Researcher: The target is the chaperone modulatory protein CbpM.

Target sequence: MATHAEIMICTDELCQRISVTVTDMREIVAHGIIEPVNADPDDWQFTPETATLAARAVRLHRDLQIDWPGVALALELLDELQQLKRENRRLLRRLERFG

Starting nanobody, numbered sequentially along the chain: QVQLVESGGGLVQAGGSLRLSCAVSGRTDDITAYGWFRQAPGKEREFVAGIIVSSGRTYVADSAKGRFTISRDNAKNSVYLQMDSLKPEDTALYYCAARRGNPYLPLRKEYRYKYWGQGTQVTVSS

Computed backbone of the complex, before any changes:
């Protein structure tokens, strides 16, 4: 349980920060875009890092005008792309060292 | 690239405790989270608990909340699952798993974990 620090963010606070309704937040969680720390939907708690991810999801939803399943897919693809870019750079550094 | 070897399983009476260990070796510098999953005979594999490497934050499935604790010892390159108040329905093959990528994308999703151990059997008798 979070104390008085901003370690954890409750549903109402997160909704206010990223300008979505509680209904939208439930959709965002249901589609696997973000994951609360605990399972009780009446007392969801989110980390600051999860709040940042939620804000990104809302921007994708708004800017691309895609639904929450589409946002979920976009975030998955963007994450895989970043992992592939990191691996490509790692492999290039190894080749330079040996070549 | 990453090898995971589980140990600590066995036969235990209901109400008892076990501590599972997962020895991690290989290229671990960009692993962002570890998880424990389990699979009972004839059932789909399900999430039990997960831990984010950078923050130490843990996530535990509802079925195990209050009874199971995941932890990590960086110095020993090991991940643990402490299982207390064991029940017969906890009987399953328990897997340690590791993933890369953004650890704040959901930890409960099995498909995000690229590296898996062979599993260790836990059997809880009544």
């Amino acid at each position: 349980m979070a104390t008085h620090a901003e370690i954890m963010i409750c549903t109402d606070e997160l909704c206010q920060r990223i300008s979505v309704t509680v209904t939208d937040m439930r959709e965002i969680v249901a589609h696997g875009i973000i994951e609360p720390v605990n399972a009780d939907p009446d007392d969801w708690q989110f980390t600051p890092e999860t709040a940042t991810l939620a804000a990104r999801a809302v921007r994708l939803h708004r800017d691309l005008q895609i639904d929450w399943p589409g946002v979920a897919l976009a975030l998955e693809l963007l994450d895989e792309l970043q992992q592939l870019k990191r691996e490509n750079r790692r492999l290039l550094r190894r080749l330079e060292r040996f070549g | 690239q990453v090898q995971l070897v589980e140990s600590g399983g066995g036969l235990v009476q209901a109400g008892g405790s076990l501590r599972l260990s997962c020895a991690v070796s290989g290229r671990t510098d960009d692993i962002t989270a570890y998880g424990w999953f389990r699979q009972a005979p004839g059932k789909e594999r399900e999430f039990v608990a997960g831990i984010i490497v950078s923050s130490g934050r843990t996530y535990v499935a509802d079925s195990a909340k209050g009874r199971f604790t995941i932890s990590r010892d960086n110095a020993k390159n090991s991940v643990y699952l402490q299982m207390d108040s064991l029940k017969p329905e906890d009987t399953a093959l328990y897997y340690c798993a590791a993933r890369r990528g953004n650890p704040y994308l959901p930890l409960r999703k099995e498909y995000r974990y690229k590296y898996w151990g062979q599993g260790t059997q836990v059997t809880v008798s009544s």

Modeller: All structures and binding outcomes here are computed estimates, not measurements.

Researcher: What comes of swapping the nanobody's arginine 27 to glutamate and glycine 101 to lysine? Arg27 forms a salt bridge with target Glu87, and Gly101 grazes target Asp79 and Gln83.

Modeller: Predicted affinity is far lower, with no reliable bound arrangement. Charge reversal or crowding could be responsible.

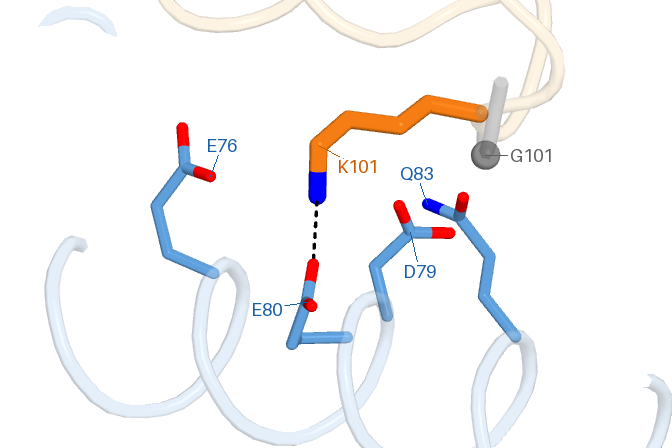
Glycine 101 to lysine near target Asp79 and Gln83, with the old residue gray, the new orange and the target's blue. Here and below, any dashes link polar atoms that lie close in one sampled model; the text follows the consensus of the predictions, so the two can differ.

Researcher: Back on the starting design, what about arginine 100 to histidine with leucine 107 to proline? Arg100 brushes target Gln83, and Leu107's backbone hydrogen-bonds to target Glu35.

Modeller: The calculation strongly disfavors this variant and cannot place it confidently. Proline lacks a backbone NH, so it may break that bond.

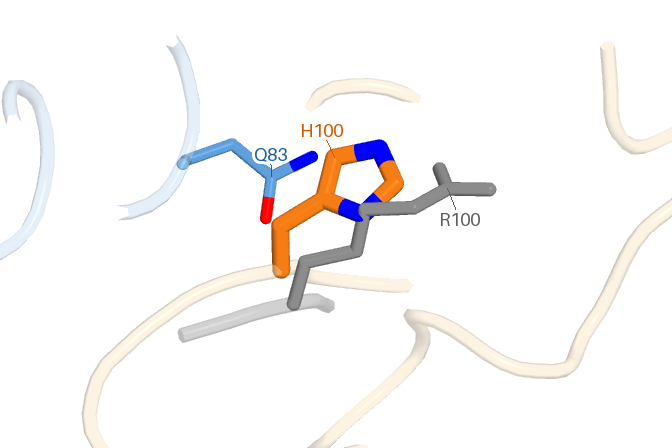
Arginine 100 to histidine beside target Gln83.

Researcher: And arginine 100 to glycine, again with leucine 107 to proline?

Modeller: By the model, it is also much less likely to bind, and its placement is uncertain. Suspicion falls on the shared proline, though neither variant isolates it.

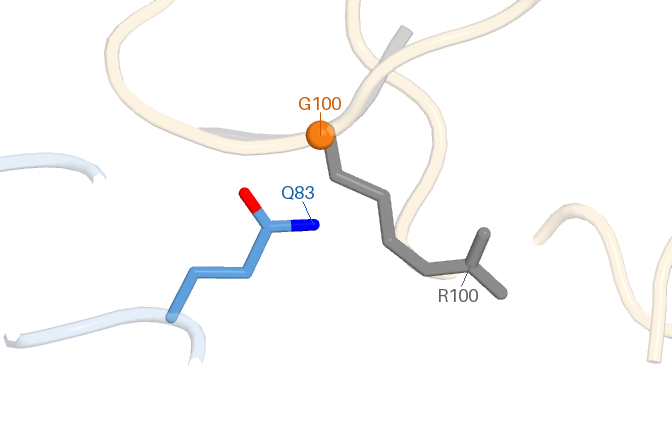
Arginine 100 to glycine beside target Gln83.

Researcher: Take arginine 100 to asparagine with arginine 108 to histidine. Arg108 lies against target Glu35 in a salt bridge.

Modeller: Predicted affinity is lower, so the starting design remains the reference. Asn100 hydrogen-bonds to target Gln83, but His108 hardly reaches Glu35, and binder Arg27 loses its salt bridge. The lost charge pairs probably outweigh the gain.

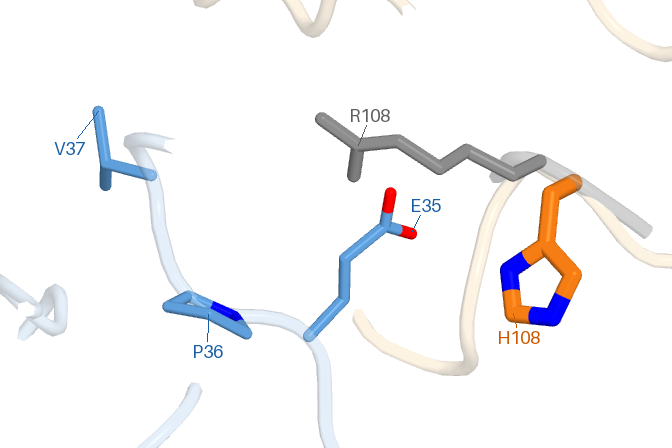
Arginine 108 to histidine near target Glu35.

Researcher: What about proline 106 to threonine? Pro106 rests on the target loop from Gly32 to Glu35.

Modeller: The calculation favors it, making it the reference. Thr106 forms backbone-to-backbone hydrogen bonds with target Gly32 and Ile33 and also bonds to target Glu76. Binder Tyr104 and Leu105 pack more widely, although Leu107's backbone bond and Arg112's bridge to Glu76 go. Threonine's NH and hydroxyl, both absent from proline, plausibly let it link the target's loop and helix.

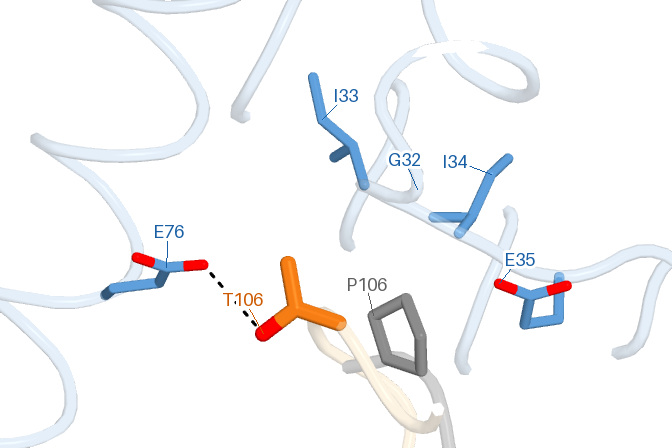
Proline 106 to threonine with target Gly32, Ile33 and Glu76.

Researcher: Next come serine 54 to lysine and glycine 101 to asparagine. Ser54 has no lasting target contact, while Gly101 skims target Asp79 and Gln83.

Modeller: Predicted affinity falls sharply, and no dependable complex emerges. This CDR3 loop may need glycine's flexibility, but the contacts offer no explanation.

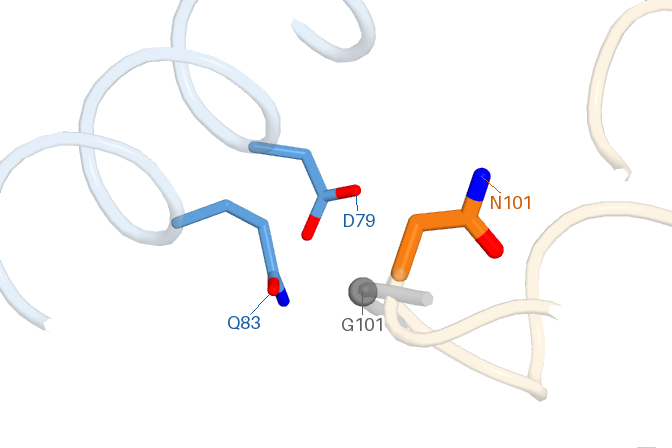
Glycine 101 to asparagine near target Asp79 and Gln83.

Researcher: How does arginine 100 to glutamate fare with threonine 106 to proline? Arg100 still brushes target Gln83, and Thr106 holds target Gly32, Ile33 and Glu76.

Modeller: It is heavily disfavored by the calculation. Glu100 only grazes Gln83, and Pro106 resumes its old packing without threonine's bonds. That fits the earlier preference for threonine, though adding negative charge near an acidic helix may also cost something.

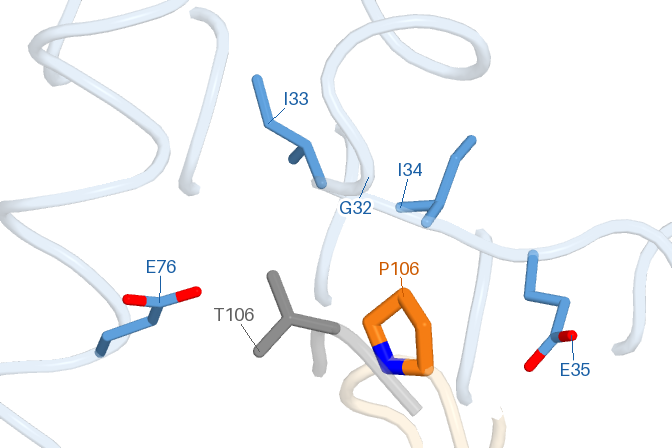
Threonine 106 to proline with target Gly32 to Glu35 and Glu76.

Researcher: And glycine 101 to lysine with arginine 112 to tyrosine? Gly101 makes only glancing contact, while Arg112 leans on target Glu76 and pairs with target Asp79.

Modeller: The model finds binding far less likely and gives no trustworthy placement. Tyrosine cannot keep the salt bridge, but Lys101 may share the blame.

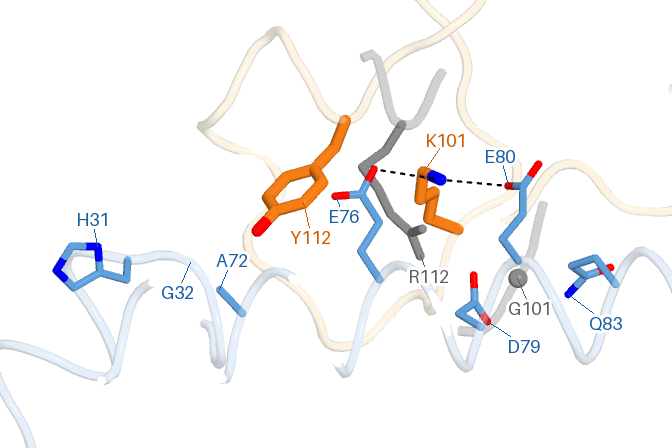
Glycine 101 to lysine and arginine 112 to tyrosine around target Glu76, Asp79 and Gln83.

Researcher: Consider asparagine 102 to aspartate with leucine 105 to phenylalanine. Asn102 touches target Leu53 and bonds through its backbone to target Asp79. Leu105 sits among target Leu53, Leu75, Glu76 and Asp79.

Modeller: Predicted affinity is much lower. Asp102 keeps the backbone bond and Phe105 reaches target Ile33, but binder Thr106 loses its bonds to Ile33 and Glu76. The larger ring may displace the loop, or Asp79 may repel the new aspartate.

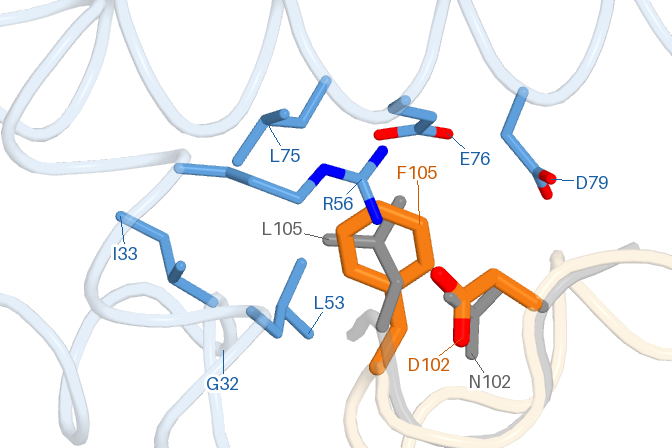
Leucine 105 to phenylalanine and asparagine 102 to aspartate near target Leu53, Leu75 and Asp79.

Researcher: What of lysine 109 to asparagine with tyrosine 111 to lysine? Lys109 skims target His31 and Gly32, and Tyr111 touches and hydrogen-bonds to target Glu76.

Modeller: This variant is more likely to bind, by the model, and becomes the reference, keeping Thr106. Asn109 takes over the bond to Glu76, Lys111 has no steady partner, and binder Arg112 settles against target Asp79. A compact amide may suit Glu76 better, though the two swaps cannot be separated.

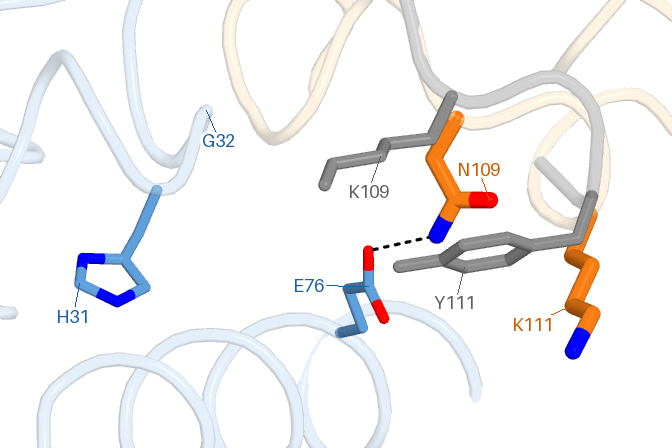
Lysine 109 to asparagine and tyrosine 111 to lysine with target His31, Gly32 and Glu76.

Researcher: And tyrosine 104 to aspartate? The ring lies on target Glu49 and Thr50.

Modeller: Predicted affinity drops steeply. Asp104 scarcely meets the target, and binder Thr106 loses its bonds to target Ile33 and Glu76. A short acid probably covers too little surface and is repelled by Glu49.

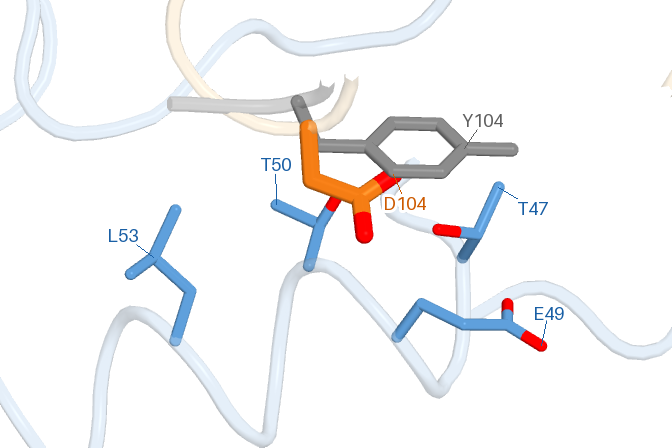
Tyrosine 104 to aspartate near target Glu49, Thr50 and Leu53.

Researcher: How about arginine 27 to glutamate with arginine 108 to serine? Here Arg27 sits near the like-charged target Arg90, and Arg108 pairs with target Glu35.

Modeller: The calculation disfavors it by a wide margin. Glu27 gains salt bridges to target Arg90 and Arg94, but Ser108 keeps only a hydrogen bond to Glu35, and binder Tyr104 leaves target Thr50. As with His108, losing the Glu35 charge pair is a plausible cause.

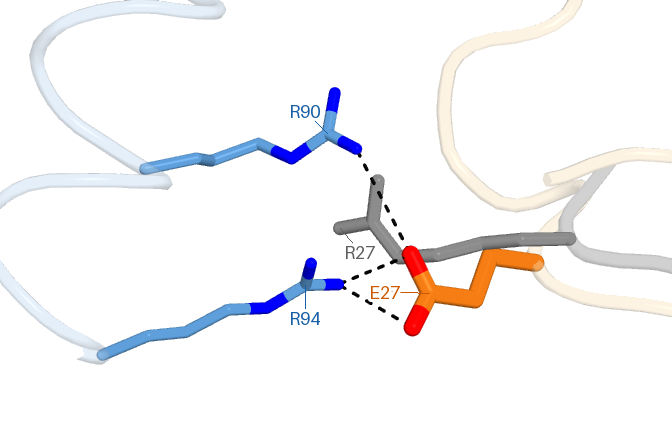
Arginine 27 to glutamate beside target Arg90 and Arg94.

Researcher: What do serine 54 to lysine and glycine 101 to asparagine do on this reference? Ser54 still lacks a steady partner, and Gly101 grazes target Asp79 and Gln83.

Modeller: Predicted affinity is higher, and both swaps join the reference. Lys54 makes no lasting contact, and Asn101 only brushes target Asp79, Glu80 and Gln83. However, binder Arg112 gains bonds to target Glu80 and the Glu76 backbone, and binder Arg27 regains target Glu87. The effect looks indirect, and the pair's earlier failure suggests it depends on the swaps at 109 and 111.

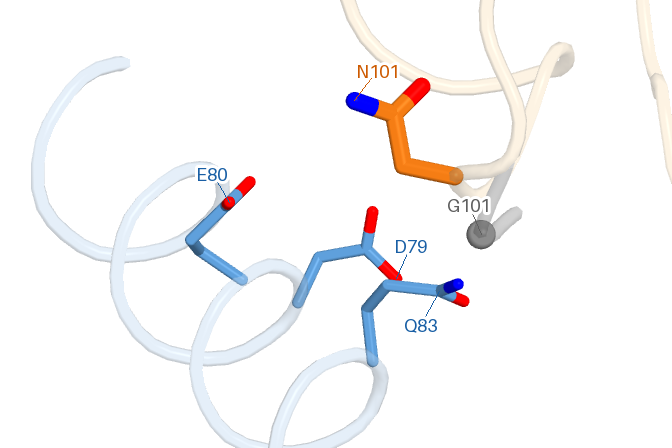
Glycine 101 to asparagine near target Asp79, Glu80 and Gln83.

Researcher: What about tyrosine 104 to valine, where the ring covers target Glu49 and Thr50?

Modeller: Binding becomes far less likely, by the model, with no convincing complex. Valine is uncharged, so losing the ring itself appears costly.

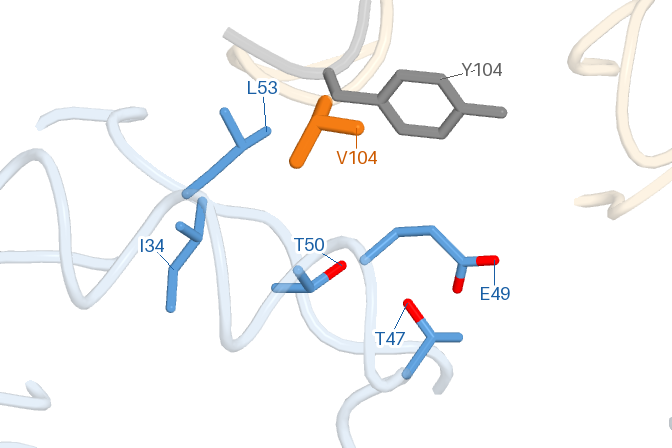
Tyrosine 104 to valine near target Glu49 and Thr50.

Researcher: And tyrosine 104 to isoleucine, at the same patch, with asparagine 109 to glutamate? Asn109 hydrogen-bonds to target Glu76.

Modeller: This is strongly disfavored by the calculation, which leaves its position unresolved. Isoleucine may be a poor substitute for the ring, and Glu109 could repel Glu76.

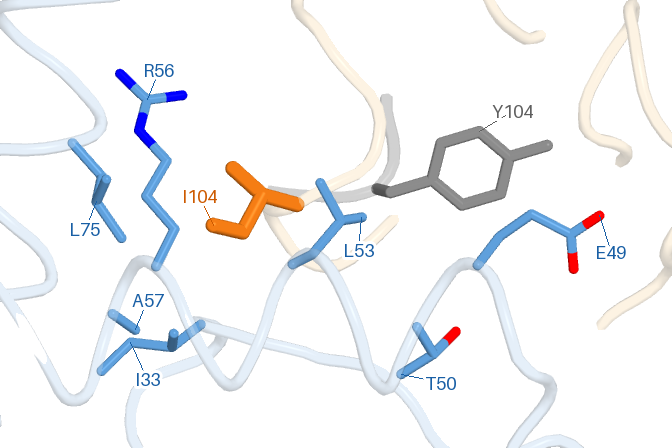
Tyrosine 104 to isoleucine near target Glu49, Thr50 and Leu53.

Researcher: What does arginine 112 to asparagine do? Arg112 bridges to target Asp79 and Glu80 and bonds to target Glu76's backbone.

Modeller: Predicted affinity is far lower, without a reliable bound structure. A short, neutral side chain presumably cannot span that acidic cluster.

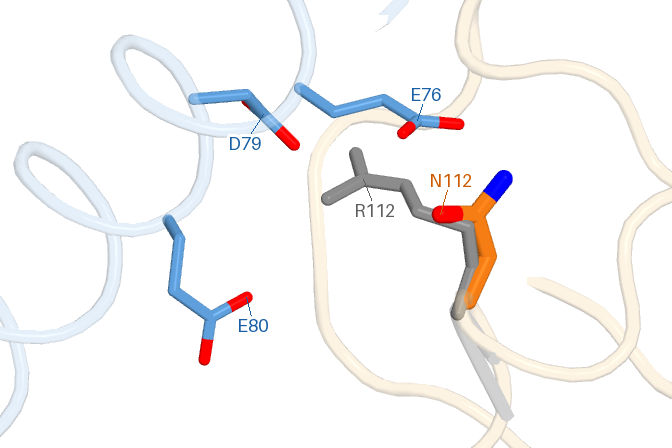
Arginine 112 to asparagine, laid onto the earlier design's pose, with target Glu76, Asp79 and Glu80.

Researcher: Which design is best overall?

Modeller: The reference carrying Lys54, Asn101, Thr106, Asn109 and Lys111, whose predicted affinity is far higher than the starting design's.

Its sequence: QVQLVESGGGLVQAGGSLRLSCAVSGRTDDITAYGWFRQAPGKEREFVAGIIVKSGRTYVADSAKGRFTISRDNAKNSVYLQMDSLKPEDTALYYCAARRNNPYLTLRNEKRYKYWGQGTQVTVSS

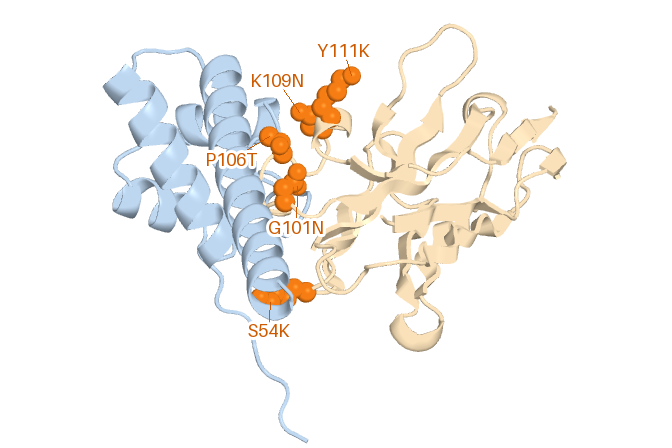
The final complex, with the target pale blue, the binder pale orange and side chains that differ from the start as orange spheres.

Researcher: What does this target want from a binder?

Modeller: The predictions favor an interface carried by CDR3. Tyr104's broad ring covers target Glu49 and Thr50, with aliphatic Leu105 against target Leu53 and Leu75. Small polar Thr106 and Asn109 hydrogen-bond to target Glu76, and Thr106's backbone pairs with target Ile33. Long, positive Arg108 meets target Glu35, while Arg112 meets target Asp79 and Glu80.

They disfavor aspartate or valine at 104 and asparagine at 112. On evidence from paired swaps only, they also discourage lysine at 101, proline at 107, replacing Arg108, and combining Asp102 with Phe105. Lys54 with Asn101 is favored only once Asn109 and Lys111 are present, so a rejected pair can deserve another look after the loop changes.